Scientist: The target is a Sel1 repeat family protein from Stappiaceae: MTVLQFDGVIHRHVKQNACEVESLLRRGLDAASGKAGACDLIEAHKWFNLAAMRGSTQAVRYRREVSQEMSNTEIAEAQRAARDWLSVH

The starting nanobody, numbered sequentially along its chain, is: EVQLVESGGGLVQPGGSLTLSCAASGSTFSIQLMAWYRQAPGKKRELVAGIFRKGMAIYMDSVKGRFTISRDNAKNSVYLQMNSLRAEDTAVYYCAAHLKIGGENLRYWGQGTLVTVSS

Folding the sequences together gives this model.
Amino acid sequence: MTVLQFDGVIHRHVKQNACEVESLLRRGLDAASGKAGACDLIEAHKWFNLAAMRGSTQAVRYRREVSQEMSNTEIAEAQRAARDWLSVH
Amino acid sequence: EVQLVESGGGLVQPGGSLTLSCAASGSTFSIQLMAWYRQAPGKKRELVAGIFRKGMAIYMDSVKGRFTISRDNAKNSVYLQMNSLRAEDTAVYYCAAHLKIGGENLRYWGQGTLVTVSS
Repeated sequence: MTVLQFDGVIHRHVKQNACEVESLLRRGLDAASGKAGACDLIEAHKWFNLAAMRGSTQAVRYRREVSQEMSNTEIAEAQRAARDWLSVH
Repeated sequence: EVQLVESGGGLVQPGGSLTLSCAASGSTFSIQLMAWYRQAPGKKRELVAGIFRKGMAIYMDSVKGRFTISRDNAKNSVYLQMNSLRAEDTAVYYCAAHLKIGGENLRYWGQGTLVTVSS
């Protein structure tokens, strides 16, 4: 812990988080748009929620917007799916 | 059932603009998402843009900032404004309506409209 990280390690961790946020955002957009076939707003909400937890302000906006297209039951299911995903990742 | 009628395709020079229109009729109250897809020769059909009933819009990366999707709920119509067109945008553009009824996802397609971007 007390050994200070050099700039290369810090930049690598920042790059990894940004890449993970980008990946989560893309998964959410693909699910919402039905790119692979069917629209799945529950899945989209899950991915946007996970990206928002990593600090994405864009994901917070997408989560709010997709929520407006969903029922309360669907939102609850999406929140459970996000918690389930976090429990094994 | 939903019927979709596209219009607005044509030949345009690079850098030019076109507006695609799609009118939906039939059982339109169940439509969650109206979208534009495109298919270039030898390529898979791909999503270009979509818009949900309450106005959430989604774009593929390569068209973001150049294309704008909009809808007119009174006319059950969706529009795709295409600006700064490139040769790579040449494709047949299809209107699609996505519905969710009884837990099933249904998708209806229009017949397509050809957009050609050529010098």

Colleague: All structures and binding changes here are computational predictions, not measurements.

Scientist: What is the verdict on the binder's Gln32 to Arg with Phe52 to Tyr?

Colleague: Highly beneficial, as predicted, and this mutant becomes the current lead. In CDR1, Gln32 has no steady partner, whereas Arg forms a salt bridge with target Glu74 and a hydrogen bond to the backbone of target Glu69. In CDR2, Tyr52 keeps Phe's packing against target Leu41 and Glu69, adds Ala32 and Cys39, and hydrogen-bonds to that alanine's backbone. Either substitution could supply the gain.

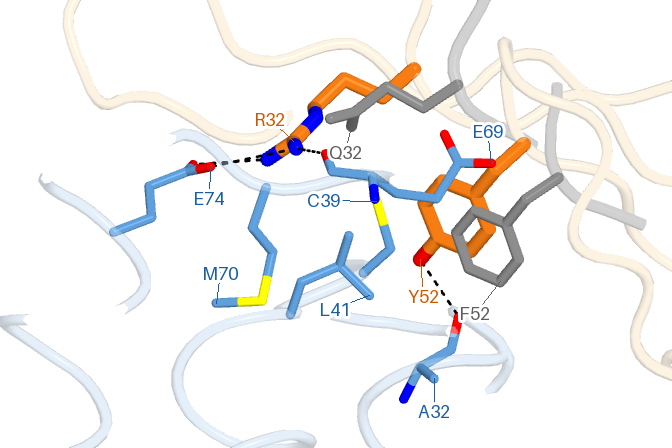
Gln32 to Arg and Phe52 to Tyr, with old side chains gray, new ones orange, and target residues including Ala32, Glu69 and Glu74 blue. Here and below, any dashes link polar atoms that lie close in one sampled model; a bond that most other predictions lack is treated as absent in the text.

Scientist: Does Met56 to Arg with Ile58 to Val weaken binding?

Colleague: Yes, predicted binding falls sharply. In the lead's CDR2, Met56 lies against target Glu65, Val66 and Glu69, and Ile58 against target Ala32 and Ser33. The mutant cannot be placed reliably, so lost hydrophobic packing is only a possible explanation.

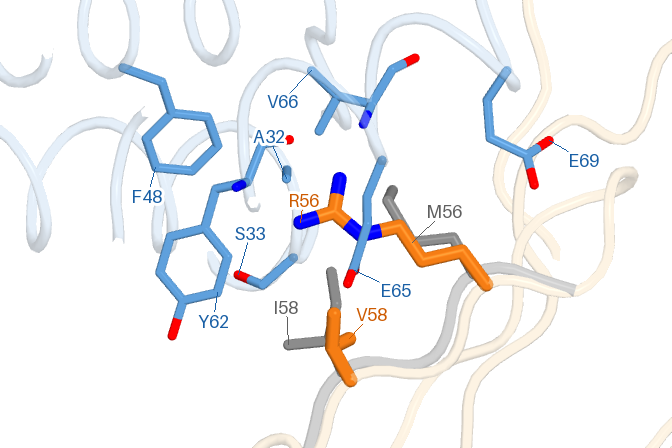
Met56 to Arg and Ile58 to Val, overlaid on the lead's pose near target Ala32, Ser33, Glu65 and Val66.

Scientist: Does Arg32 to Gln with Tyr52 to His do anything to binding at all?

Colleague: Yes, it greatly weakens predicted binding. Gln lacks the charge to pair with target Glu74, and His offers a smaller, more polar ring to the patch around target Leu41. No trustworthy pose emerges to support either explanation.

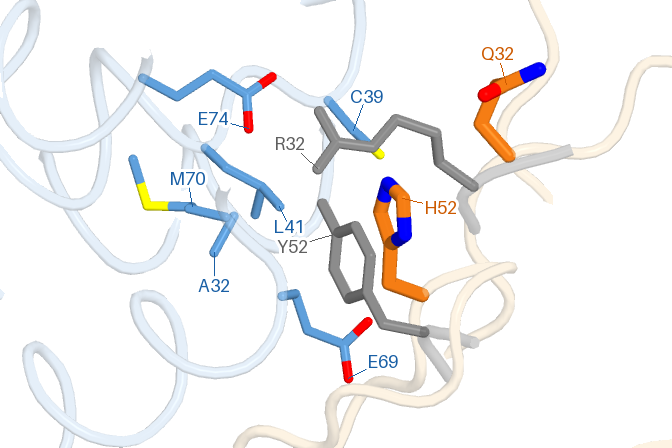
Arg32 to Gln and Tyr52 to His, with target Ala32, Leu41, Glu69 and Glu74.

Scientist: Does Ile58 to Gly with His98 to Ser hurt binding?

Colleague: Yes, the model says it hurts badly. Gly has no side chain to cover target Ala32 and Ser33. In CDR3, His98 rests on target Gly34, while Ser only grazes target Cys39. Both substitutions shrink the packing surface, which plausibly outweighs a new hydrogen bond from binder Arg107 to the backbone of target Gly34.

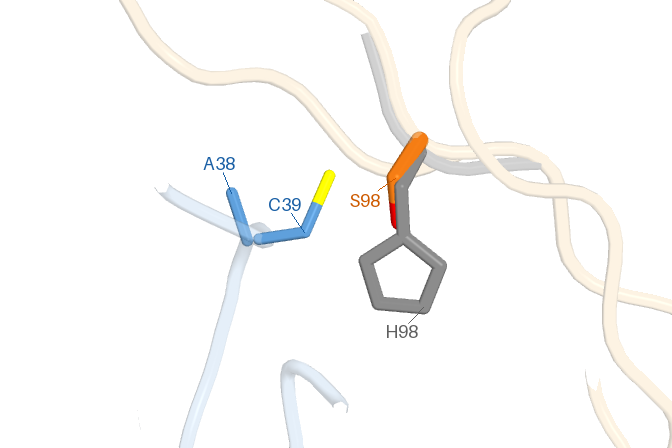
His98 to Ser near target Ala38 and Cys39, with the old binder overlaid on the new pose.

Scientist: And the verdict on Tyr52 to Val with Asn105 to Trp?

Colleague: Strongly detrimental in the prediction. Val is probably too short to span target Ala32, Cys39, Leu41 and Glu69 as Tyr does, while Trp adds bulk where CDR3's Asn105 meets target Ala38. Without a dependable pose, the cause stays uncertain.

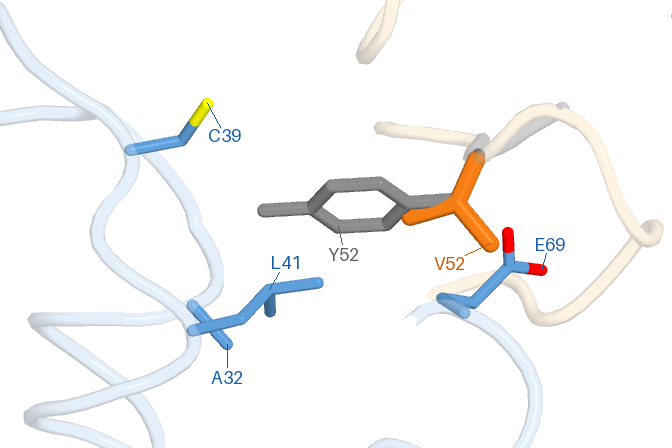
Tyr52 to Val, overlaid on the lead's pose beside target Ala32, Cys39, Leu41 and Glu69.

Scientist: Does Leu33 to Met with Lys54 to Arg weaken binding?

Colleague: Yes, it is predicted to. Met33 in CDR1 still touches target Cys39, and Arg54 in CDR2 keeps the packing and backbone hydrogen bond with target Glu69. The binder's framework Leu47 loses target Lys35, but the contacts offer little else to explain the decline.

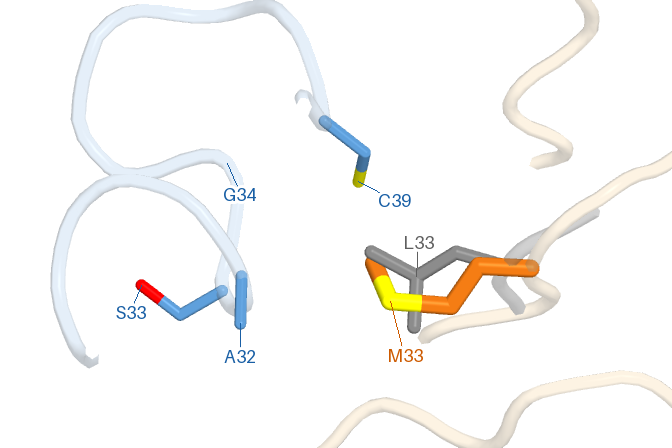
Leu33 to Met, with target Ala32, Ser33, Gly34 and Cys39.

Scientist: Does Arg32 to Gln with Asn105 to Arg change binding at all?

Colleague: Yes, modelled binding weakens. Arg105 keeps target Ala38 and gains a salt bridge with target Asp40 and a hydrogen bond to the backbone of target Cys39. Gln32, however, gives up the links to target Glu69 and Glu74. This suggests that Arg32 matters, though the substitutions are not separated.

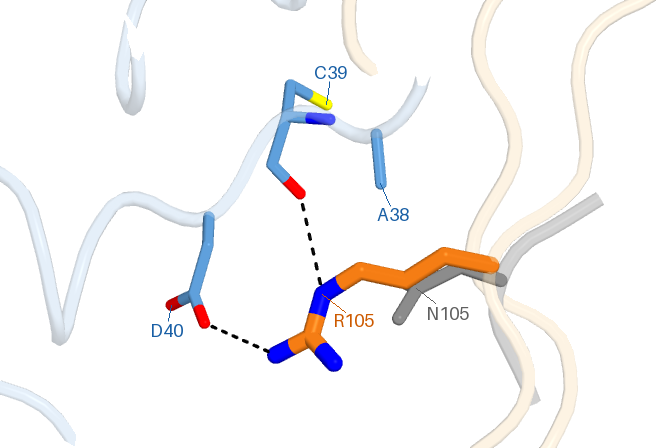
Asn105 to Arg, with target Ala38, Cys39 and Asp40.

Scientist: Does Tyr52 to Met hurt binding?

Colleague: No, it is predicted to help, and this mutant becomes the current lead. Met gives up Tyr's hydrogen bond and its contacts with target Cys39 and Leu41, but still touches target Ala32 and Glu69 and now reaches Val66. Binder Arg32 also settles against target Leu41. A flexible, nonpolar chain may fit between these helical residues better than a rigid ring.

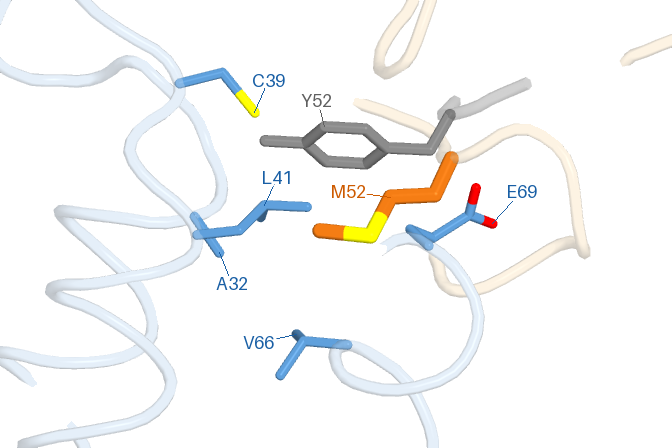
Tyr52 to Met, with target Ala32, Leu41, Val66 and Glu69.

Scientist: What is the verdict on Ile58 to Asn with Arg107 to Asn?

Colleague: Very detrimental, according to the model. Ile58 now covers target Leu29, Ala32 and Ser33, and polar Asn retains only the serine. In CDR3, Asn107 keeps the hydrogen bond to the backbone of target Gly37 but loses Arg's packing there. Reduced packing at either site could be responsible.

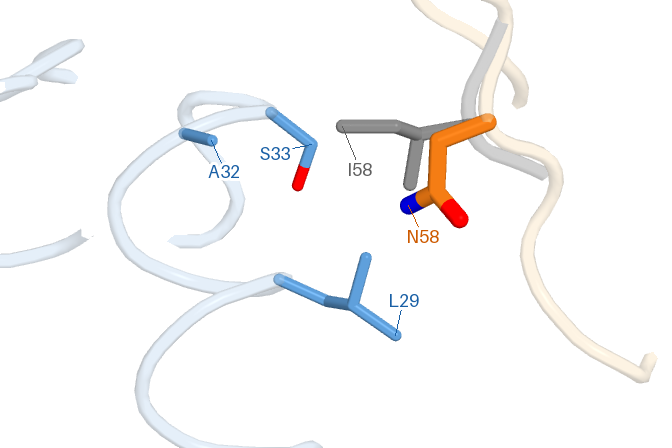
Ile58 to Asn, with target Leu29, Ala32 and Ser33.

Scientist: Does Arg53 to Pro with Lys100 to Val weaken binding?

Colleague: Yes, computed binding drops. Val cannot make the salt bridge that CDR3's Lys100 forms with target Glu74, a likely cost. Binder position 53 only brushes target Glu69 either way, although Pro could also constrain CDR2.

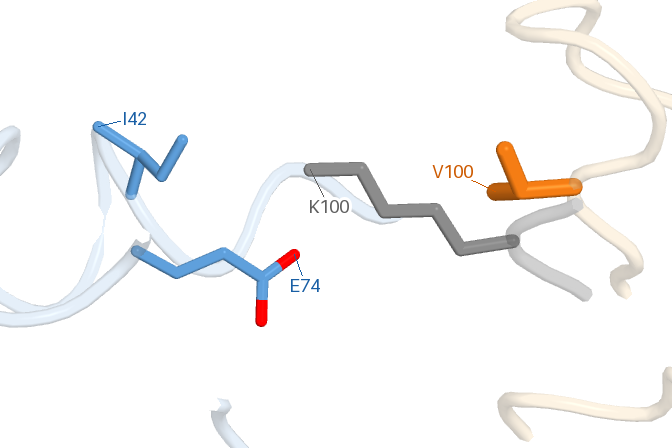
Lys100 to Val, with target Ile42 and Glu74.

Scientist: Does Phe29 to Ser with Met52 to Leu do anything to binding?

Colleague: Yes, it strengthens predicted binding, and both substitutions pass into the current lead. Leu52 trades target Ala32 and Val66 for Leu41 while keeping Glu69, and binder His98 and Asn105 gain contact with target Ala38. Position 29 in CDR1 has no stable contact before or after, so Leu's hydrophobic fit is the more obvious explanation, but Ser may contribute indirectly.

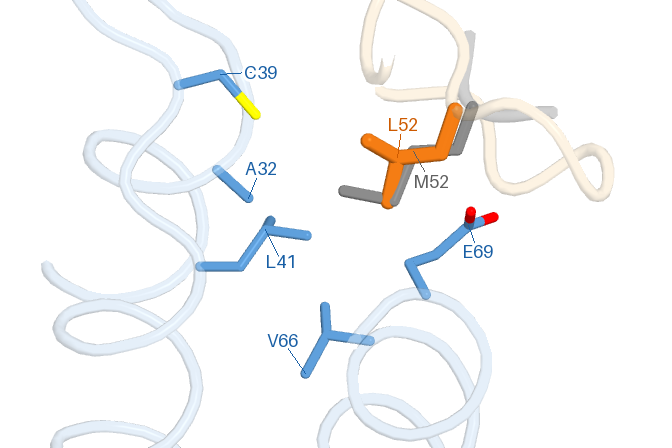
Met52 to Leu, with target Ala32, Leu41, Val66 and Glu69.

Scientist: Does Leu52 to Asn hurt binding?

Colleague: Yes, the predicted damage is large. Asn is close to Leu in size but puts a polar amide where Leu meets target Leu41 and Glu69. That points to a need for nonpolar character, although the model finds no convincing bound arrangement to inspect.

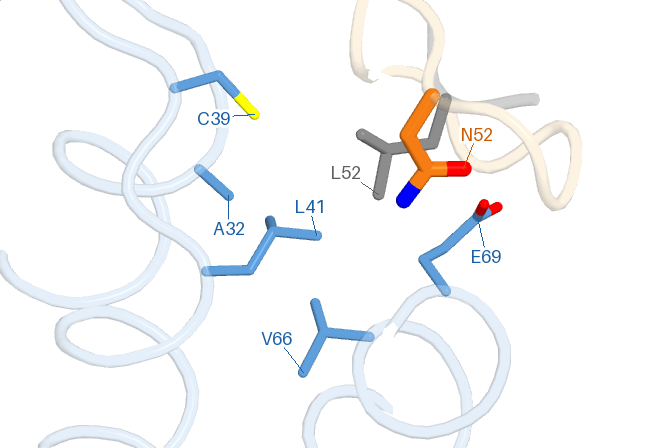
Leu52 to Asn, overlaid on the lead's pose near target Ala32, Leu41 and Glu69.

Scientist: Your verdict on Ile58 to Trp?

Colleague: Detrimental, in the model. Trp still touches target Ala32 and Ser33 but misses Leu29. Elsewhere, binder Met60 loses target Lys35, and binder Arg107 loses its hydrogen bond to target Gly37. The large ring may shift the binder, so shape seems to matter alongside hydrophobicity.

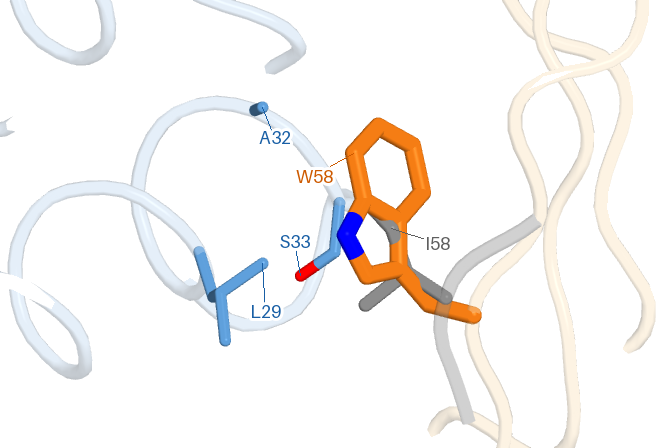
Ile58 to Trp, with target Leu29, Ala32 and Ser33.

Scientist: Does Leu33 to Phe with Leu52 to Lys weaken binding?

Colleague: Yes, binding is expected to be far weaker. Phe may crowd target Ser33 and Cys39, where binder Leu33 sits, and Lys brings a charge beside target Leu41, even with Glu69 nearby. Both ideas are tentative because the mutant's placement is unresolved.

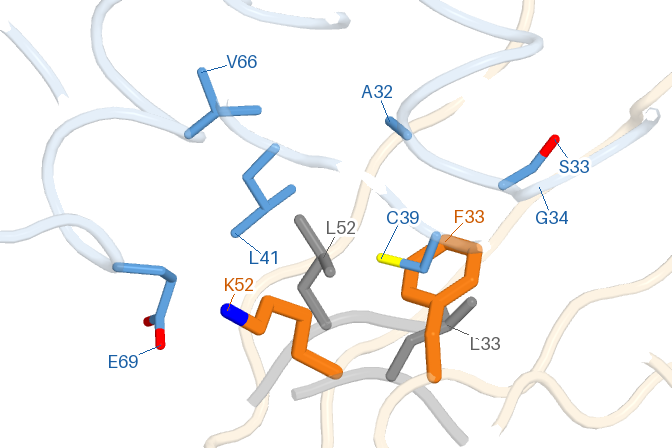
Leu33 to Phe and Leu52 to Lys, with target Ser33, Cys39, Leu41 and Glu69.

Scientist: Does Leu52 to Tyr make any difference?

Colleague: Yes, it weakens predicted binding. Tyr regains its hydrogen bond to the backbone of target Ala32 and its broader packing. Meanwhile, binder Arg32, Leu33 and Met56 lose target Leu41, Ser33 and Tyr62, respectively. The ring apparently gains contacts at its neighbors' expense.

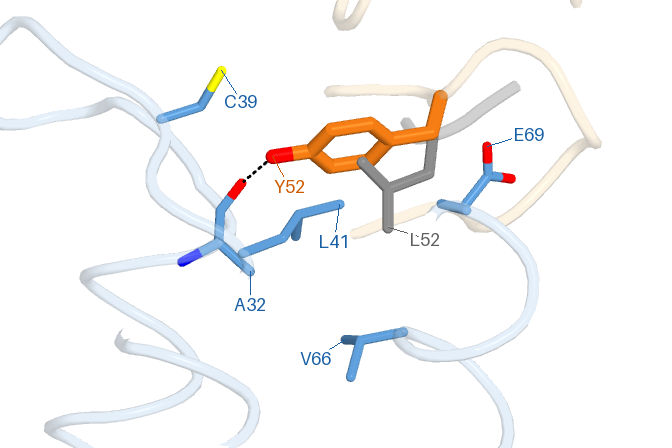
Leu52 to Tyr, with target Ala32, Cys39, Leu41 and Glu69.

Scientist: Does Leu106 to Glu hurt binding?

Colleague: No, predicted binding is essentially unchanged, and the current lead keeps Leu. Neither side chain at this CDR3 position engages the target consistently, which probably explains why the charge is tolerated.

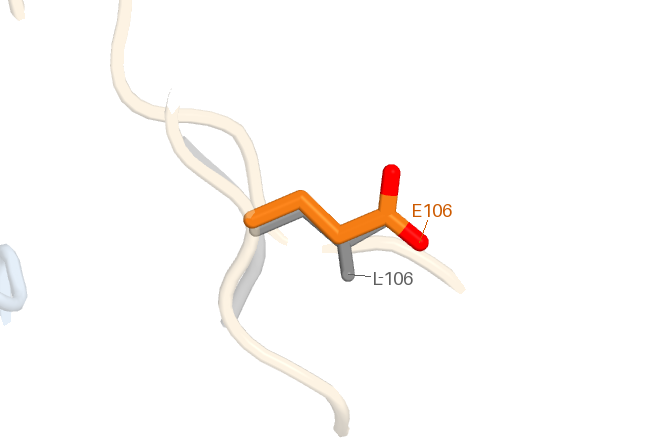
Leu106 to Glu, with no target residue close enough to be drawn.

Scientist: Which design ranks highest overall?

Colleague: The one carrying Phe29 to Ser, Gln32 to Arg and Phe52 to Leu. It is predicted to bind far better than the start, and its interface is modelled with confidence.

Its sequence is: EVQLVESGGGLVQPGGSLTLSCAASGSTSSIRLMAWYRQAPGKKRELVAGILRKGMAIYMDSVKGRFTISRDNAKNSVYLQMNSLRAEDTAVYYCAAHLKIGGENLRYWGQGTLVTVSS

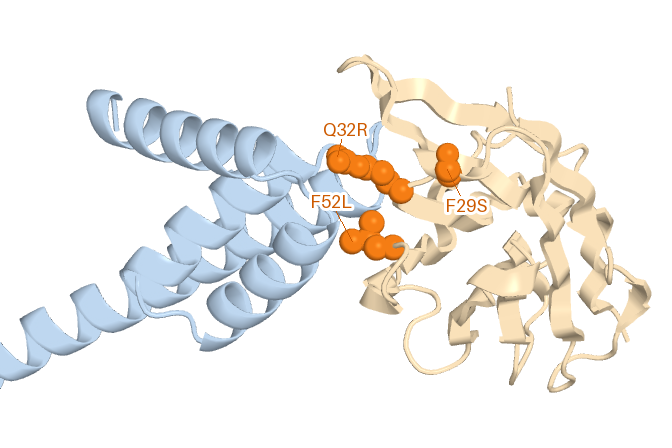
The whole final complex, with the target pale blue, the binder pale orange and the side chains that differ from the start as orange spheres.

Scientist: So what does this target want from a binder?

Colleague: The predictions favor nonpolar packing from CDR2, flanked by positive charge. At binder position 52, Leu and Met each outperform Tyr despite its hydrogen bond. Binder Ile58 suits target Leu29, Ala32 and Ser33, while binder Met56 covers target Tyr62, Glu65 and Val66. Binder Arg32 and Lys100 pair with target Glu74, although the evidence for these and for Met56 comes only from double mutants. Hydrogen bonds from the CDR2 backbone to target Glu69, and from binder Arg107 to the backbone of target Gly37, also feature in the modelled interface.

The clearest things to avoid in the binder are Asn at 52 and Trp at 58. Double mutants also argue against His, Val or Lys at 52, a smaller or polar residue at 58, and removing the positive charges that face target Glu74.